# Editing a minibinder against a head decoration protein

The target is a head decoration protein, or possibly one domain of it.

Target sequence: MPVIATDHQRLSNWLKYEYDPASGVTREVKPKTWLDPAVKETGSVLDADGKLVTKATAANAAYILIDCEHRAAADQFTQVLLLASGFAKIADEGVIFADDVEAADKTAAFEELAKKNIFAVHQV

The binder is a 71-residue helical miniprotein.

Starting sequence: DELEQLEDTLDIQAERFPPFSPKQRRQLRRVLQHLQRRLRRLERQGHHSPHVRRQIRQIRRIIRRIRRMLQ

Predicted structure:
């Protein structure tokens, strides 16, 4: 019997509330070439240049990746979809940072995201 | 429900950030306009179930809250 895929990072692991996602008021679309090609996981916290937030860039947190293969047209998945503004709640332990990020760096990143009404909450 | 979560996030913004930045004020205005359109659609229905009446009351409350925050 083949192994069923193990648990993977899912949207619901980190995005706990989003006002009216169908309207797009909270989201932005960018070309896939903007995103660092090493970044693939939903919930990755990004700076304005599409790079995973590191210790050095924590105060520049700007987006969270929703989908790195967003549909641009029929059979064309050449865009990325980002959580760009509120009103939204995100799980503080559900989002992804670079390996060098420590608790104080996460706090700084979450403070930057809160200025855009993206609010980190502790949910188990 | 979705509108209760919106109220919670408005509470967070109001606690942490006055005075609001221009970006935050634009975002409040966008949500206000969206809620006003939503309210008009609900009010135009010829018959309101108890659920729809609750939504109308909640949306009106949120609209008043956002207007106060923008003052």
């Amino acid at each position: 019997m083949p192994v069923i895929a193990t648990d993977h990072q899912r949207l619901s692991n980190w995005l706990k509330y989003e006002y009216d996602p169908a309207s797009g008021v909270t989201r932005e679309v960018k070309p896939k070439t903007w995103l660092d090609p090493a970044v693939k996981e939903t919930g990755s916290v990004l700076d304005a240049d599409g790079k995973l937030v590191t210790k050095a860039t924590a105060a520049n947190a700007a987006y969270i990746l929703i989908d790195c293969e967003h549909r641009a047209a029929a059979d064309q998945f050449t865009q990325v979809l980002l959580l760009a503004s509120g009103f939204a709640k995100i799980a503080d332990e559900g989002v992804i940072f670079a390996d060098d990020v420590e608790a104080a760096d996460k706090t700084a990143a979450f403070e930057e995201l809160a200025k855009k009404n993206i609010f980190a909450v502790h949910q188990v | 429900d979705e509108l209760e979560q919106l109220e919670d996030t408005l509470d967070i913004q109001a606690e942490r950030f006055p005075p609001f930045s221009p970006k935050q004020r634009r975002q409040l205005r966008r949500v206000l306009q969206h809620l006003q359109r939503r309210l008009r659609r609900l009010e135009r229905q010829g018959h309101h179930s108890p659920h729809v009446r609750r939504q109308i009351r909640q949306i009106r409350r949120i609209i008043r809250r956002i207007r106060r925050m923008l003052q």

The site spans the target's strand residues Y17, K89 and F119, loops carrying Y19, D20, V25, A84 through F87 and N117, and a helical edge around K115 and K116. The binder lays its first two helices across this surface, surrounding target F87.

Every structure and binding outcome here is computed rather than measured. Each mutant is compared with the best design so far, called the reference. Target residues are labelled as such, and all others belong to the binder.

## 1. Q27→K

In this model, Q27→K appears to leave the binder no better or worse at binding. On helix 2, Q27 hydrogen-bonds to target N117 and the target G86 backbone. Lysine keeps the backbone bond and trades the other for bonds to target V25 and S85. Meanwhile, Q13 gains a bond to target N117 and R30 loses one to target V25, so the exchanges may cancel.

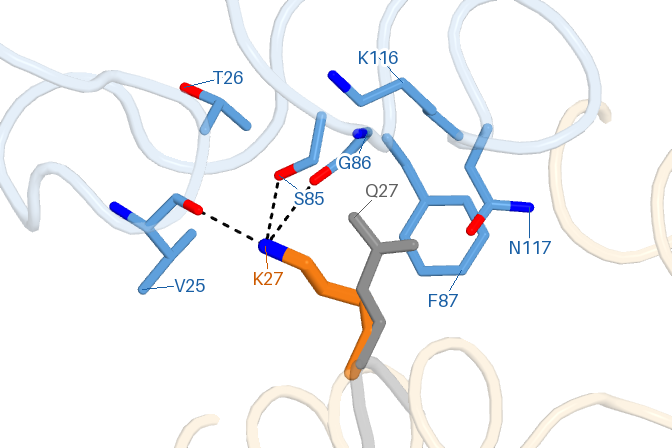
Q27→K, with the old side chain in gray, the new in orange, and target residues including V25, S85, G86 and N117 in blue. Dashes in these pictures mark polar contacts in a single prediction; only those that persist from model to model count as bonds in the text.

## 2. Q27→L/H34→I

Swapped into the reference, Q27→L/H34→I greatly boosts predicted binding. L27 rests against target G86, F87 and N117 without glutamine's hydrogen bonds, while Q13 bonds to target N117. Farther along helix 2, I34 replaces histidine's bonds to target Y19 and D20 with packing against target Y19 and V25. Burying nonpolar surface probably helps, though neither edit can be credited alone. This mutant becomes the reference.

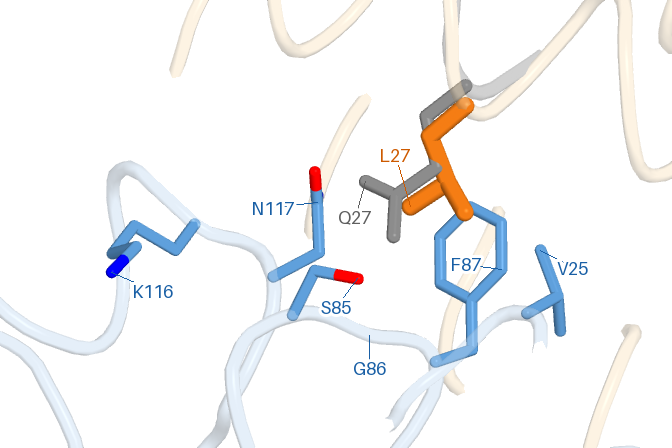
Q27→L beside target G86, F87 and N117.

## 3. D8→E

The binder is modified through D8→E, and its predicted affinity holds steady. Either acid on helix 1 forms a salt bridge with target K89, suggesting that the pairing tolerates extra length. The reference keeps D8.

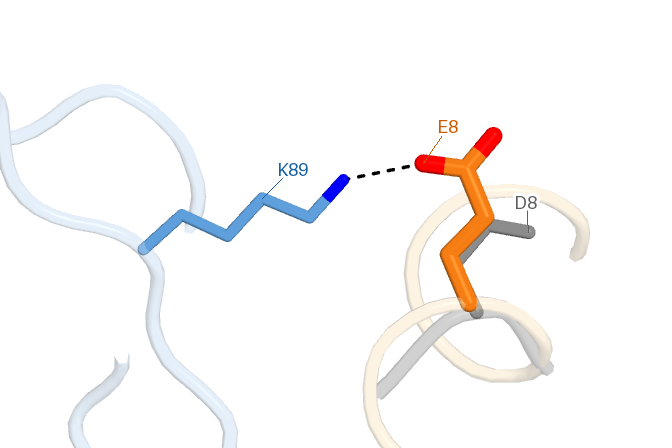
D8→E beside target K89.

## 4. Q13→M

In this model, Q13→M appears to weaken binding. Methionine on helix 1 still touches target F87 but cannot reproduce glutamine's hydrogen bond to target N117. Q24 bonds there instead, while E2 and I34 each lose a contact. An amide seems better suited to this partly polar spot, and Q13 stays.

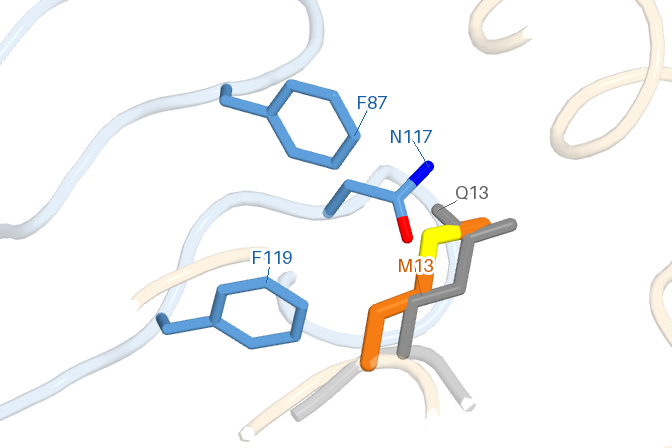
Q13→M with target F87, N117 and F119.

## 5. E2→I/L27→M

Introduced into the reference, E2→I/L27→M severely impairs predicted binding. Beforehand, E2 at the start of helix 1 makes a backbone hydrogen bond with target Y17, and L27 lies against target G86, F87 and N117. The mutant cannot be placed reliably on the target, so contacts cannot apportion the loss. Neither edit is kept.

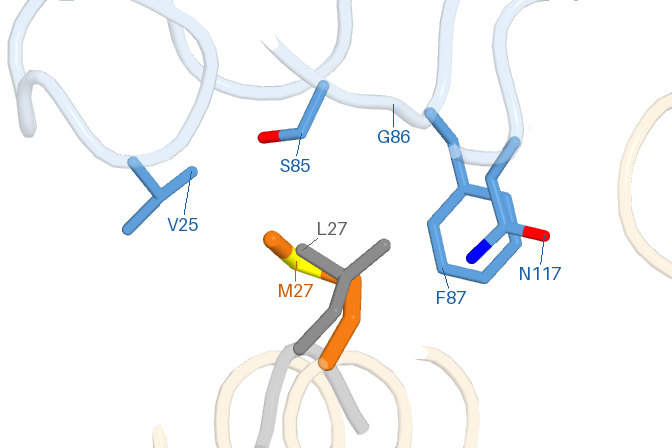
L27→M with target G86, F87 and N117.

## 6. Q5→W/Q24→Y

With Q5→W/Q24→Y, the binder's computed affinity falls sharply. Q5 on helix 1 touches target Y17 and hydrogen-bonds to target K89, while Q24 on helix 2 only grazes the site. Two bulky rings may be hard to accommodate, but the mutant's placement is too uncertain to tell. Both glutamines stay.

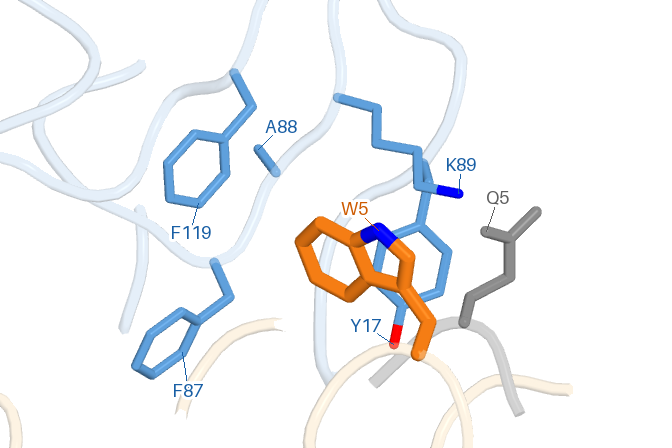
Q5→W near target Y17, F87 and K89.

## 7. R30→V

In this model, R30→V appears to make no real difference to binding. Both side chains reach target V25 from helix 2, although I34 loses touch with that residue in the mutant. Arginine's charge seems dispensable here, but the reference is unchanged.

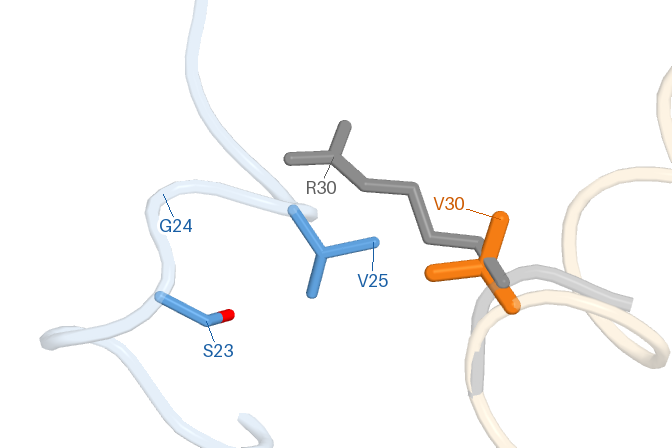
R30→V beside target S23, G24 and V25.

## 8. L6→Y/L27→Q

Placed in the reference, L6→Y/L27→Q greatly weakens modelled binding. L6 on helix 1 normally nestles against target Y19 and F87, where tyrosine may be too large, and Q27 returns a polar group to the surface leucine covered. No dependable binding arrangement emerges to support either explanation. Both leucines stay.

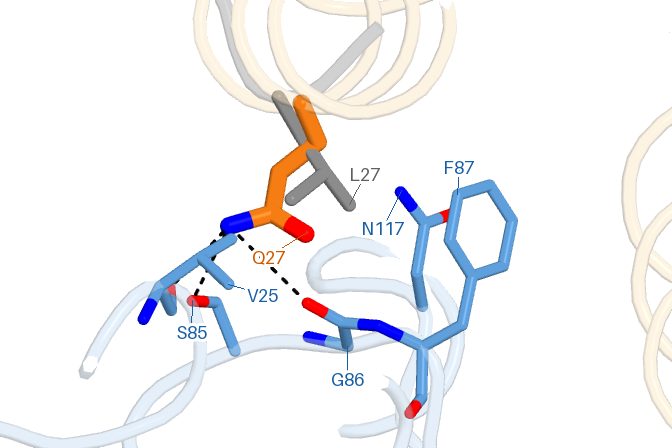
L27→Q with target G86, F87 and N117.

## 9. K23→R

The binder is altered through K23→R, and its predicted affinity rises. Early in helix 2, K23 has no lasting partner on the target. Arginine hydrogen-bonds to the target A84 backbone and lies against target K116. Its longer reach and broad guanidinium group plausibly outweigh the repulsion between the positive charges. R23 joins the reference.

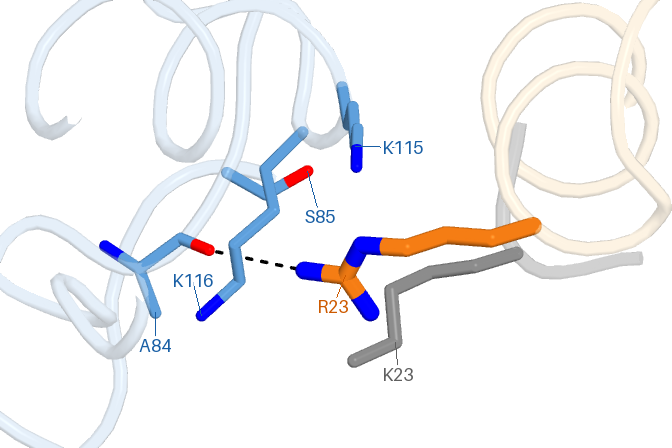
K23→R near target A84 and K116.

## 10. L10→V/R23→V

In this model, L10→V/R23→V appears to leave the binder far worse at binding. V10 on helix 1 still touches target F87, as leucine does, but V23 loses arginine's contacts with target A84 and K116. That loss probably contributes, and the smaller V10 may also fit less snugly. Both edits are dropped.

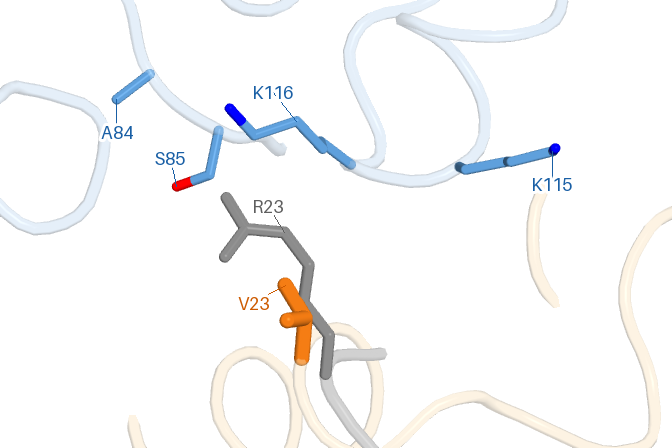
R23→V near target A84 and K116.

## 11. Q5→V/I34→H

Swapped into the reference, Q5→V/I34→H sharply reduces predicted binding. Valine cannot supply Q5's hydrogen bond to target K89, and histidine puts a polar ring where I34 meets target Y19 and V25. Either could matter, but the modelled complex is too uncertain to show new contacts. The reference stands.

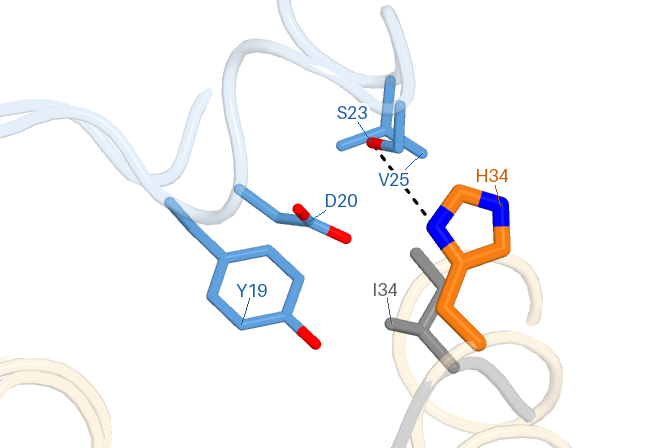
I34→H with target Y19, D20 and V25.

## 12. E2→P/L35→E

With E2→P/L35→E, the binder's expected affinity rises. P2 only brushes target Y17, giving up E2's backbone hydrogen bond. On helix 2, L35 scarcely reaches target Y19, whereas E35 packs against it and hydrogen-bonds to it. Nearby, R38 gains a salt bridge to target D20. These polar contacts may explain the gain, though proline can also suit the start of a helix. Both edits enter the reference.

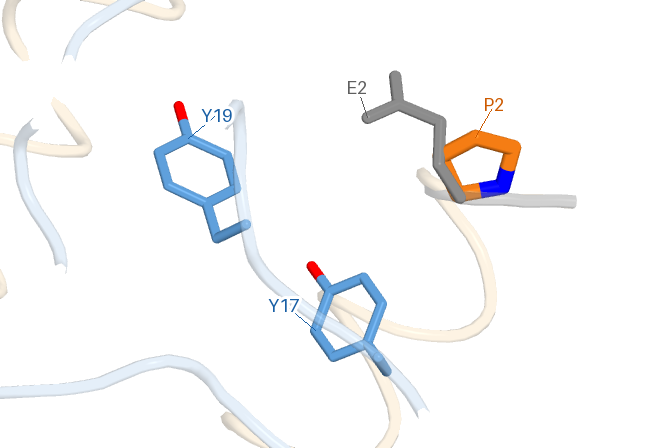
E2→P beside target Y17 and Y19.

## 13. L27→M

In this model, L27→M appears to make binding much weaker. Methionine keeps leucine's contacts with target G86 and F87 but touches target V25 in place of target N117, and Q13 loses its hydrogen bond to the latter. Both side chains are nonpolar, so this single edit suggests that shape matters here. L27 stays.

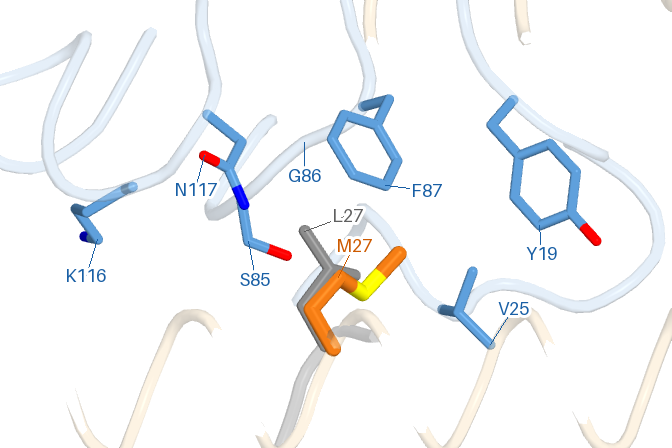
L27→M among target V25, G86, F87 and N117.

## 14. R38→K

Introduced into the reference, R38→K leaves predicted binding about the same. Lysine preserves the salt bridge from helix 2 to target D20, so either positive side chain seems adequate. R38 is retained.

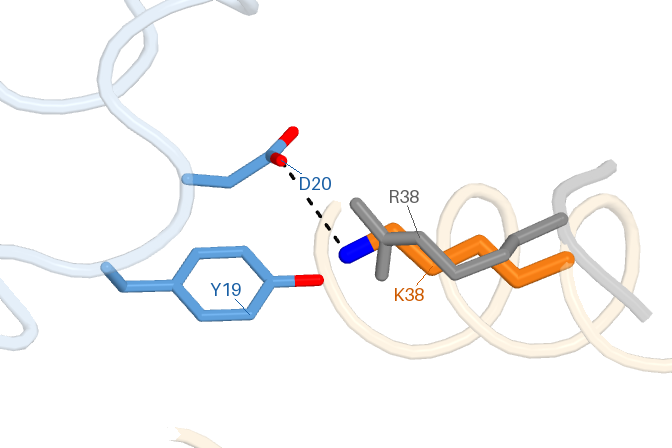
R38→K beside target Y19 and D20.

## 15. R16→Q

The binder is modified through R16→Q, and its computed affinity falls. At the end of helix 1, R16 skims target E111 and A114, while glutamine skims target A114 and F119. L6 also loses its backbone hydrogen bond with target Y17. These small shifts do not clearly explain the decline, and R16 stays.

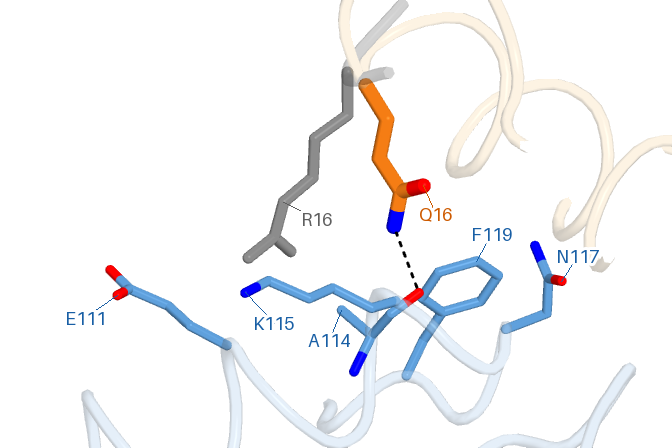
R16→Q near target E111, A114 and F119.

## 16. T9→L/I12→V

In this model, T9→L/I12→V appears to leave binding about level. On helix 1, L9 keeps threonine's contacts with target Y17, F87, K89 and F119 and adds target A88. V12, like isoleucine, touches target F119. D8 loses its salt bridge to target K89, perhaps offsetting the added packing. Neither edit is adopted.

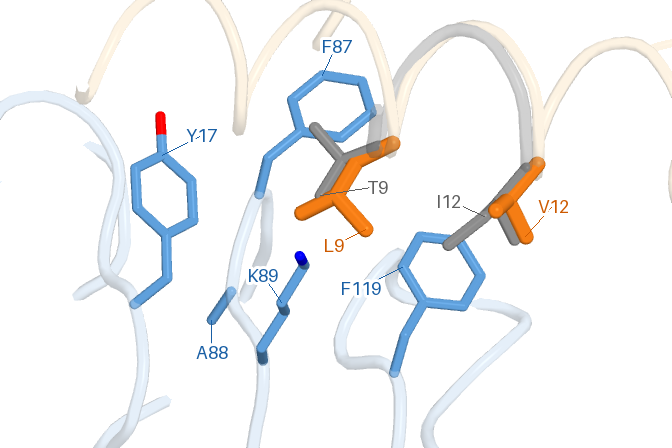
T9→L/I12→V with target Y17, F87, A88, K89 and F119.

## 17. R16→I

Placed in the reference, R16→I does not appreciably alter predicted binding. Isoleucine gives up arginine's faint contacts, and loop residue F17 slips off target F119. Since isoleucine is also uncharged, loss of charge alone cannot explain the glutamine result. The reference keeps R16.

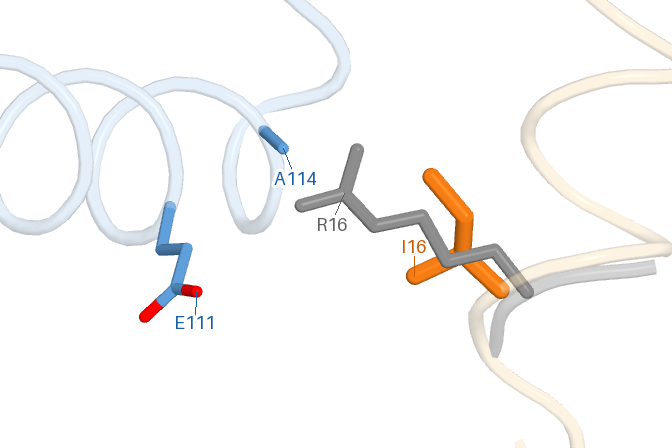
R16→I near target E111 and A114.

## 18. L27→I/L28→F

With L27→I/L28→F, the binder's modelled affinity falls steeply. I27 touches target S85 instead of target G86, F87 and N117, while its neighbor F28 keeps leucine's contact with target F87. Isoleucine's branching near the backbone, phenylalanine's bulk or both may disturb the fit of helix 2. Both edits are discarded.

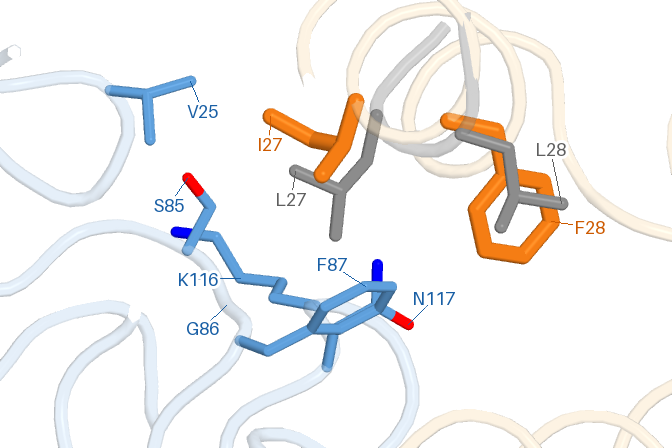
L27→I/L28→F with target S85, G86, F87 and N117.

## What this target wants from a binder

The best design carries E2→P/K23→R/Q27→L/H34→I/L35→E. It is predicted to bind far better than the starting design, with a confidently modelled interface.

Final sequence: DPLEQLEDTLDIQAERFPPFSPRQRRLLRRVLQIEQRRLRRLERQGHHSPHVRRQIRQIRRIIRRIRRMLQ

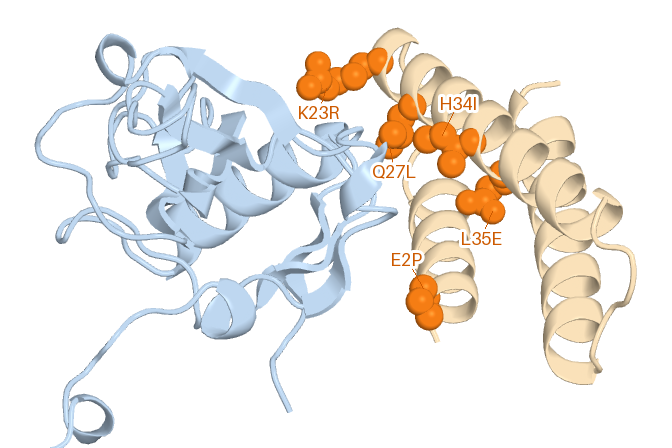
The final complex, with the target in pale blue, the binder in pale orange and side chains that differ from the start as orange spheres.

The predictions favor a largely nonpolar core, with L6, T9, L10, L27, L28 and V31 around target F87, I34 against target Y19, and I12 and F17 against target F119. The clearest preference is for leucine at position 27.

Around this core, they favor glutamine at 13 for target N117 and arginine at 23 for the target A84 backbone. E35 bonds to target Y19, though its predicted benefit is seen only together with P2. Q5 and either acid at 8 pair with target K89, while arginine or lysine at 38 pairs with target D20.

The predictions argue against methionine at 13 or 27 and glutamine at 16. They also disfavor paired edits that bring aromatic rings to 5 and 24, to 6 or to 28, put valine at 10 and 23, or combine V5 with H34, although each edit's share of those losses is unknown.